# Reviewing a nanobody against a reverse transcriptase zinc-binding domain protein

A tryptophan projects from a helix at the centre of this site, with methionine, tyrosine and leucine on the neighbouring turns. It belongs to the target, a reverse transcriptase zinc-binding domain-containing protein from the Paniceae grasses.

Target sequence: MSRQWPCNPVCSLCNQEQETAAHLVLHCSFARQVWERMEEWTQQLVRLPENGIEIVDWWQKELVQLPKKTRKLKAAMMMYCAWNLLKERNRRVFEQKIKNPAEVMQEIKLEVDTRKLACGGPEFS

Starting nanobody: QVQLVESGGGLVQAGGSLRLSCAASGFTSLILVMAWYRQAPGKEREWVAAIMVGIDDTKYADSVKGRFTISRDNAKNTVYLQMNSLKPEDTAVYYCYVFSNREYWGQGTQVTVSA

Computed backbone of the complex, before any changes:
Amino acid sequence: MSRQWPCNPVCSLCNQEQETAAHLVLHCSFARQVWERMEEWTQQLVRLPENGIEIVDWWQKELVQLPKKTRKLKAAMMMYCAWNLLKERNRRVFEQKIKNPAEVMQEIKLEVDTRKLACGGPEFS
Amino acid sequence: QVQLVESGGGLVQAGGSLRLSCAASGFTSLILVMAWYRQAPGKEREWVAAIMVGIDDTKYADSVKGRFTISRDNAKNTVYLQMNSLKPEDTAVYYCYVFSNREYWGQGTQVTVSA
Repeated sequence: MSRQWPCNPVCSLCNQEQETAAHLVLHCSFARQVWERMEEWTQQLVRLPENGIEIVDWWQKELVQLPKKTRKLKAAMMMYCAWNLLKERNRRVFEQKIKNPAEVMQEIKLEVDTRKLACGGPEFS
Repeated sequence: QVQLVESGGGLVQAGGSLRLSCAASGFTSLILVMAWYRQAPGKEREWVAAIMVGIDDTKYADSVKGRFTISRDNAKNTVYLQMNSLKPEDTAVYYCYVFSNREYWGQGTQVTVSA
């Protein structure tokens, strides 16, 4: 398969490559800047996605052989980041407004704090 | 092949309730997110609620917290939006959204809340 998918629009986050689910969520240059911030903030609990990995493989690989509590926390962090990348992409498409990677990261931190208050979990600083 | 069919919209008085449904069919890839968006006349389409399927968690826009509940029926691949204490500002076309191998949007269902 080629690197680019026919008929896919250009990714609204990076404006450089054709959009696929894996590109948008994991490999886009914008997405990678957010994942780098997640990696730093979570003290490497959440890791920068491996180049070229597909979403199903990434989800399975990152969550294998973890204690139940750690797995739940890591999965939540991974999903919050993926979800906020999707929200930002949709914001750009529908509202024509832009957040940069640091602003997206701040949204993720707010969502994590809300979950911590509701569910009680470890704190990152 | 992939289809999202919304239902449950309609006209309701302020303070009333409606339940929206979205039946998702034809998916062969992992579903990551199921969500609802809405678009009022003359406004941008905005996020309302989401369920993050892999972690069984829900998120809500501030404007609907405490009034709306998103849920899903795993057996039917159906997502619901229970809307309580409806306000005129909730008037909009509501769109089902699913993210898997790409994004998918429903055609929308109208919700009208009269004073």

Numbering runs sequentially along each chain, not by an antibody scheme. At the start, the binder's V33, W47, A50 and M52 surround that tryptophan, target W83. Each mutation's effect is inferred from how a prediction model rates the interface, so structures and outcomes alike are computed, not measured. Every trial modifies the current lead and is judged against it.

## Trial 1: N101L

N101, in the binder's CDR3, only grazes target A21. Replacing it with leucine is predicted to be very harmful. The leucine brushes target A21 and V56, and these faint contacts do not explain so large a loss.

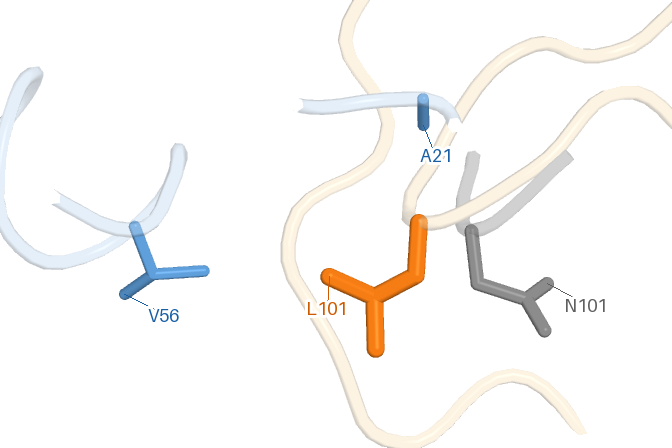
N101L beside target A21 and V56, with the old side chain gray, the new one orange and target residues blue. Only one of the repeated predictions is pictured each time, with dashes for its possible hydrogen bonds; only those that persist from model to model count as bonds in the text.

## Trial 2: M52V

CDR2 residue M52 lies against target M79, Y80 and W83. Valine here is predicted to be harmful. It keeps M79 and W83 but appears too short to reach Y80, and new contacts from binder V33 and Y97 to target L86 do not compensate.

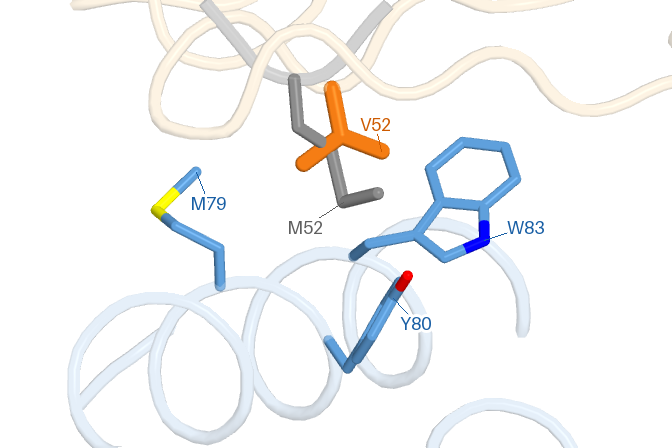
M52V with target M79, Y80 and W83.

## Trial 3: D57N+F99A

In CDR2, D57 forms a hydrogen bond with target Y80 and a salt bridge with target R115. In CDR3, F99 covers target A21, L24, V25 and L86. The double mutation is predicted to be very harmful. No reliable binding pose emerges, and the loss of charge cannot be separated from the loss of hydrophobic bulk.

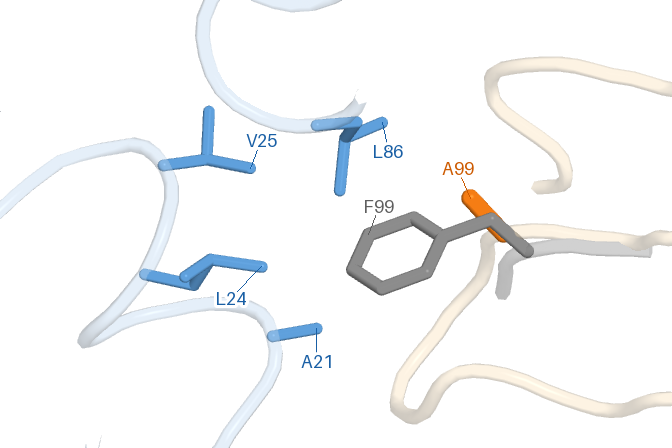
F99A with target A21, L24, V25 and L86.

## Trial 4: F99K

Binder F99 now changes alone, with lysine replacing the ring that meets target A21, L24, V25 and L86. The prediction is strongly harmful. The nanobody again cannot be placed with confidence, probably because this nonpolar patch offers a buried charge no partner.

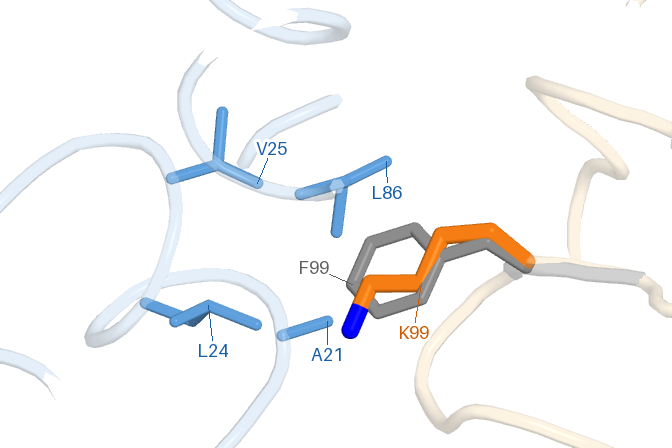
F99K laid onto the earlier design's pose, with target A21, L24, V25 and L86.

## Trial 5: I55Y

The binder's I55, in CDR2, rests on target A75, A76 and M79. Tyrosine in its place is predicted to be very harmful. It keeps A76, reaches target K72 and hydrogen-bonds to that residue's backbone. However, it leaves M79, and binder M52 loses target Y80, suggesting that the ring disturbs packing worth more than the new bond.

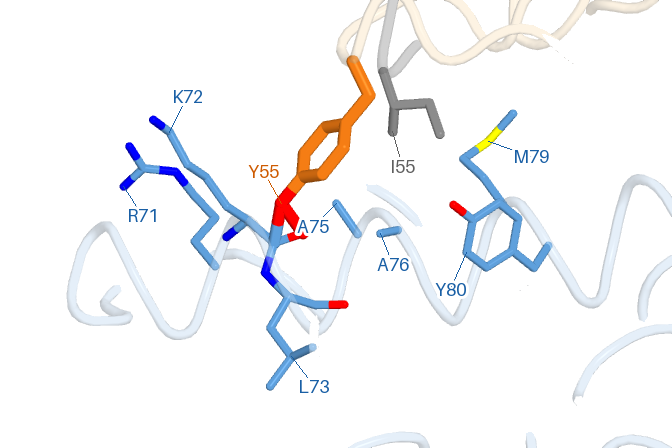
I55Y with target residues including K72, A75, A76 and M79.

## Trial 6: Y97F+E103M

In CDR3, Y97 lightly touches target L86 and N90, while E103 forms a salt bridge with target R89. Together the mutations are predicted to be helpful, and both enter the current lead. F97 only skims N90, whereas M103 lies across target E19, L24, L86 and R89. Broader packing may outweigh the salt bridge, but neither mutation is tested alone.

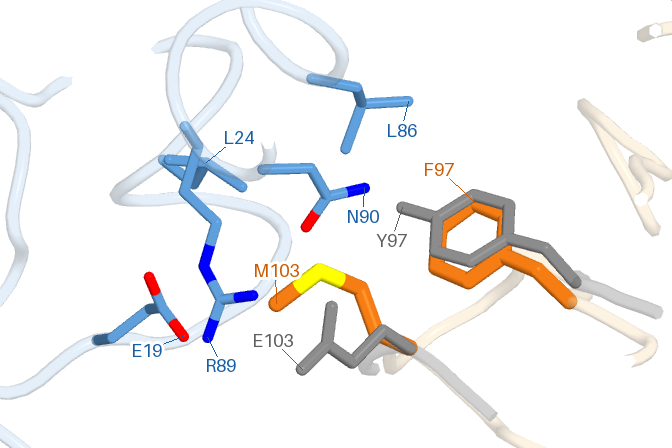
Y97F+E103M with target E19, L24, L86, R89 and N90.

## Trial 7: G54F

G54 in CDR2 has no side chain and scarcely meets target W59. Phenylalanine is predicted to be helpful and is carried forward. Its ring settles on target W59 and M79, probably burying hydrophobic surface that glycine leaves open. Among other shifts, binder V33 and F97 gain target L86, while binder D57 loses its salt bridge.

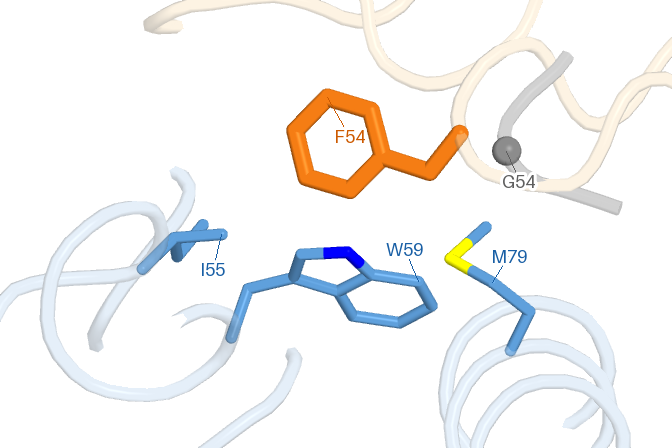
G54F with target I55, W59 and M79.

## Trial 8: F99M

Methionine replaces binder F99 on the patch formed by target A21, L24, V25 and L86. This is predicted to be harmless, with no clear gain, so F99 stays. M99 keeps all but L24, which binder M103 picks up while leaving target R89. A flexible hydrophobic chain can apparently stand in for the ring.

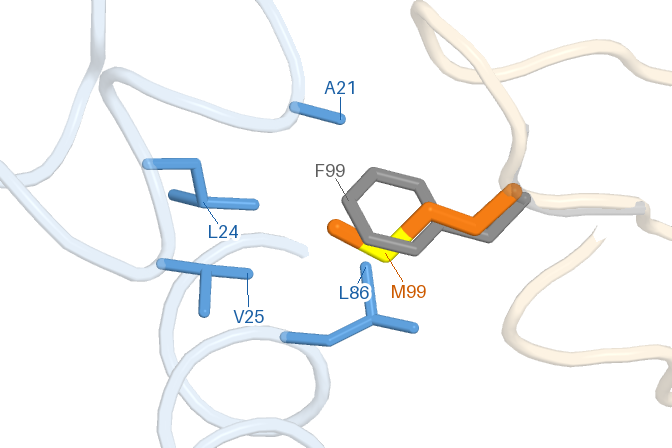
F99M with target A21, L24, V25 and L86.

## Trial 9: I55F

In the current lead, binder I55 contacts target W59, A75, A76 and M79. Exchanging it for phenylalanine is predicted to be very harmful. The ring loses W59, nearby contacts rearrange, and binder M52 again parts from target Y80. With both aromatics faring badly, ring bulk is a likelier cause than tyrosine's hydroxyl.

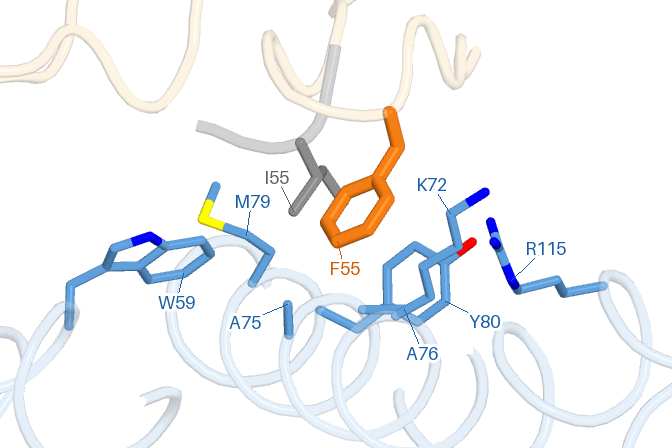
I55F with target residues including W59, A75, A76, M79 and Y80.

## Trial 10: N101D

Binder N101 now makes a backbone-to-backbone hydrogen bond with target A21. Aspartate is predicted to be harmless but is not adopted. The bond persists, as it needs no side-chain atoms. Set beside the leucine result, this suggests a preference for a small polar residue.

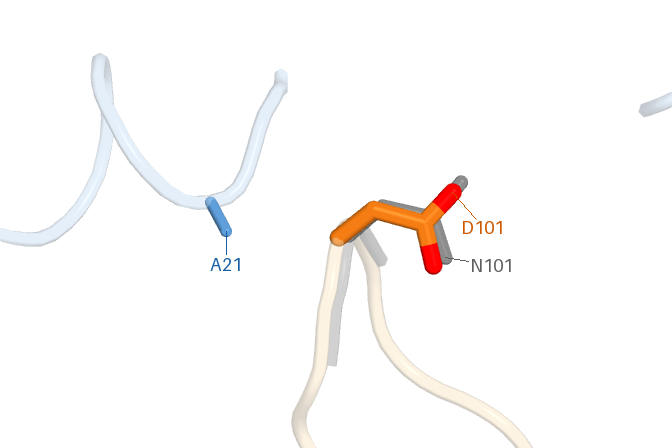
N101D beside target A21.

## Trial 11: M103W

Binder M103 sits against target L86 and R89. Enlarging it to tryptophan is predicted to be very harmful. The indole touches target E19, T20, A21, L24 and R89 but abandons L86. Binder F54 also loses target M79, and binder F99 loses L24, so the bulky ring may lever other residues out of place.

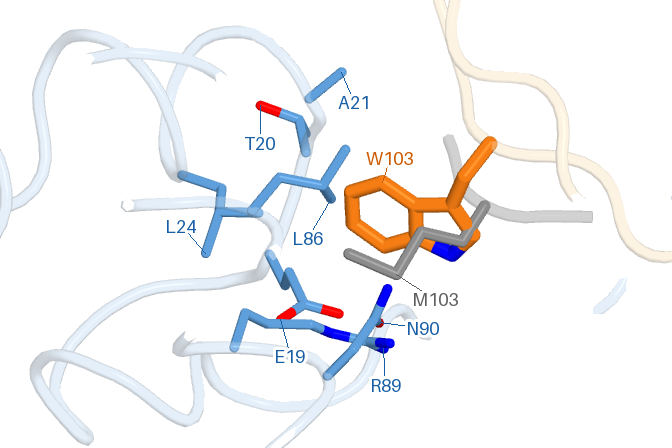
M103W with target residues including E19, T20, A21, L24, L86 and R89.

## Trial 12: D57G+F99Y

Binder D57 hydrogen-bonds to target Y80, and binder F99 still covers target A21, L24, V25 and L86. Changing them to glycine and tyrosine is predicted to be very harmful. The modelled pose is too uncertain to interpret, and this trial alone cannot divide the blame.

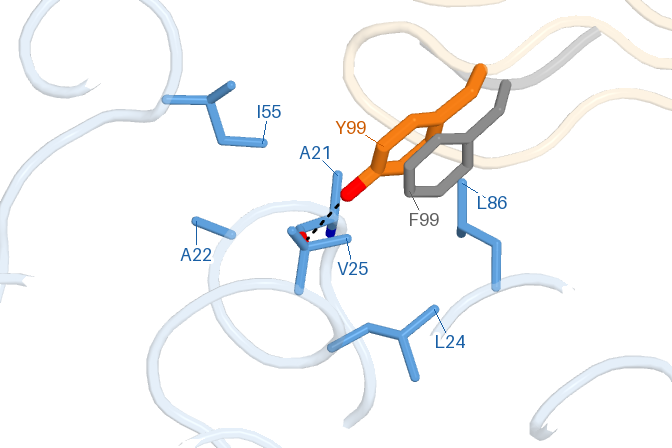
F99Y from the double mutation, with target residues including A21, L24, V25 and L86.

## Trial 13: F99Y

Here binder F99 gains a hydroxyl at the same patch while D57 is retained. The mutation is predicted to be harmful. Y99 hydrogen-bonds to the backbone of target A21 but loses target L24, consistent with a polar group fitting poorly here. The larger loss in the preceding trial suggests that D57G adds harm, at least alongside tyrosine.

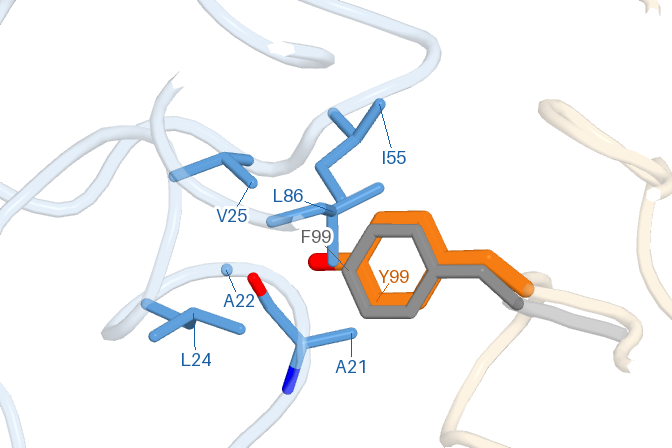
F99Y alone, with target residues including A21, L24, V25 and L86.

## Trial 14: F54H

Binder F54 spans target W59 and M79. A switch to histidine is predicted to be harmful. The smaller, more polar ring holds only W59, supporting the idea that this position works by covering both hydrophobic residues.

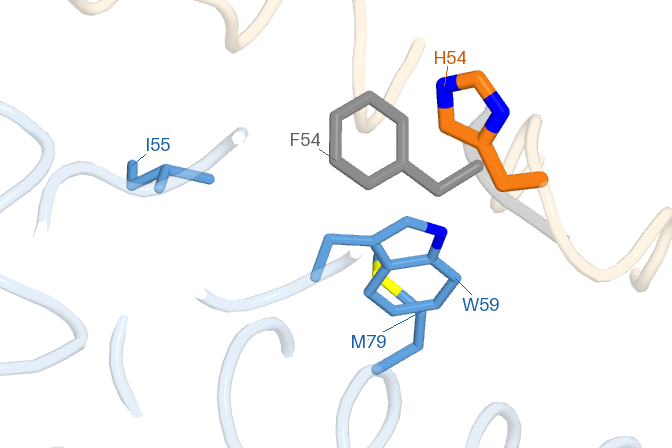
F54H with target I55, W59 and M79.

## Trial 15: K59N

K59 in CDR2 lies along target Y80 and hydrogen-bonds to it. Asparagine is predicted to be harmless, leaving the current lead unchanged. N59 bonds to target W83 instead, and binder D57 regains its salt bridge with target R115, which may offset the lost contacts.

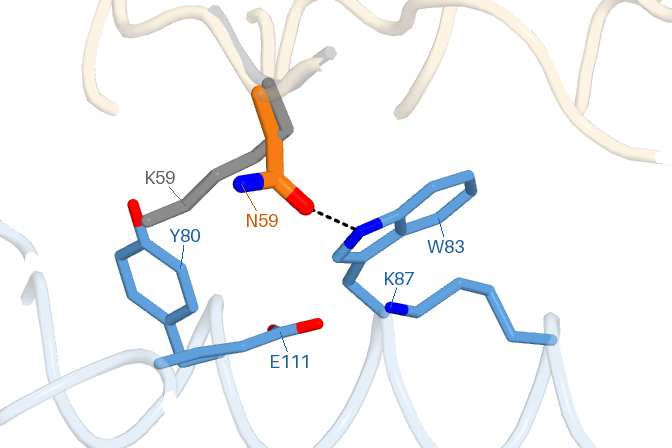
K59N with target Y80, W83, K87 and E111.

## Trial 16: M52L

Binder M52 still touches target M79, Y80 and W83. Leucine is predicted to be helpful and joins the current lead. It meets the same three residues, so contacts alone do not explain the gain. Its less flexible side chain may simply fit the space better.

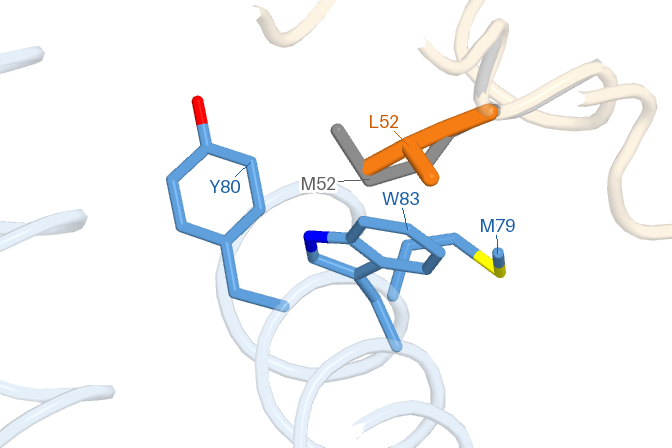
M52L with target M79, Y80 and W83.

## Trial 17: V33I

V33 in CDR1 contacts target W83 and L86. Isoleucine is predicted to be harmless, and valine is kept. The longer side chain also reaches target M79, perhaps adding little because CDR2 already covers that residue.

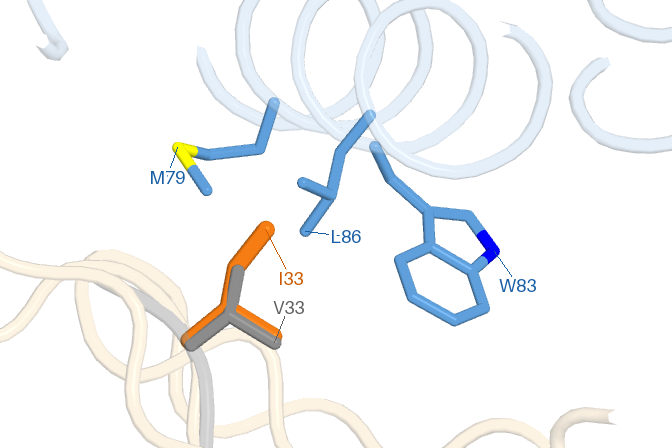
V33I with target M79, W83 and L86.

## Trial 18: A50F+R102K

A50 in CDR2 abuts target W83, and R102 in CDR3 grazes target N8 and A21. The pair is predicted to be harmful. F50 still meets W83, but binder V33 no longer does, and K102 only brushes A21. Crowding at the tryptophan is plausible, although neither mutation is isolated.

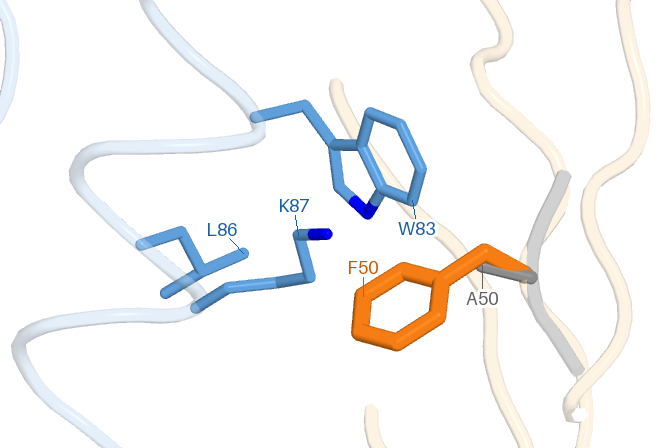
A50F with target W83, L86 and K87.

## Trial 19: L52V

Binder L52 nestles against target M79, Y80 and W83. Shortening it to valine is predicted to be very harmful. As before, valine misses Y80. Binder K59 also loses its hydrogen bond to Y80, and binder F54 and I55 each lose a contact, suggesting that position 52 helps seat the whole loop.

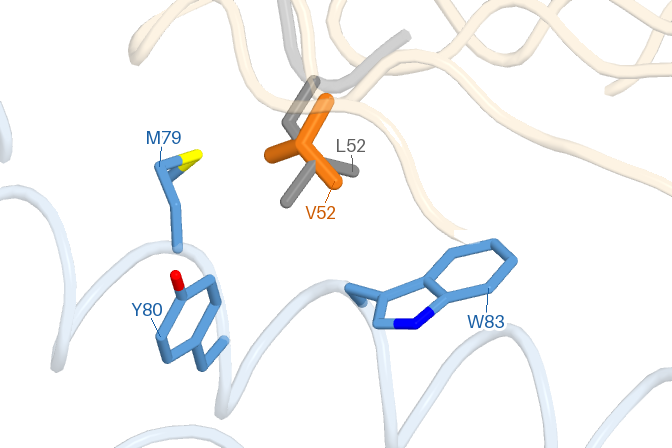
L52V with target M79, Y80 and W83.

## The final design: M52L+G54F+Y97F+E103M

The best design carries these four mutations. It is predicted to be far better than the start, and its interface is modelled with confidence.

Final sequence: QVQLVESGGGLVQAGGSLRLSCAASGFTSLILVMAWYRQAPGKEREWVAAILVFIDDTKYADSVKGRFTISRDNAKNTVYLQMNSLKPEDTAVYYCFVFSNRMYWGQGTQVTVSA

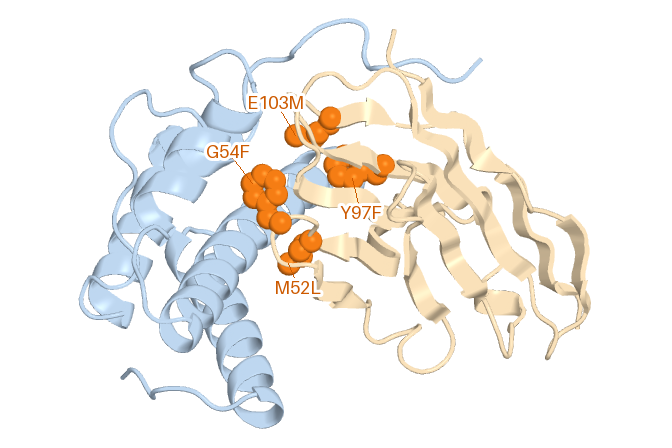
The final complex, with the target pale blue, the binder pale orange and the side chains changed from the start as orange spheres.

## What this target wants from a binder

The predictions favor closely fitted hydrophobic side chains. In CDR2, that means leucine at 52 reaching target M79, Y80 and W83, phenylalanine at 54 spanning target W59 and M79, and isoleucine at 55. In CDR3, they favor phenylalanine or methionine at 99, asparagine or aspartate at 101, and F97 together with M103 near target L86.

Around this core, binder D57 and K59 hydrogen-bond to target Y80, though asparagine is tolerated at 59. The framework contributes untested contacts, including W47 on target W83, Y37 on target N90, and E44, R45 and W105 on target F94.

On the binder, the predictions argue against valine at 52, histidine at 54, aromatics at 55, lysine or tyrosine at 99, leucine at 101 and tryptophan at 103. Mutations at 50, 57 and 102 are disfavored only as parts of pairs. In these models, an added hydrogen bond or a larger ring tends not to pay when it displaces existing hydrophobic packing.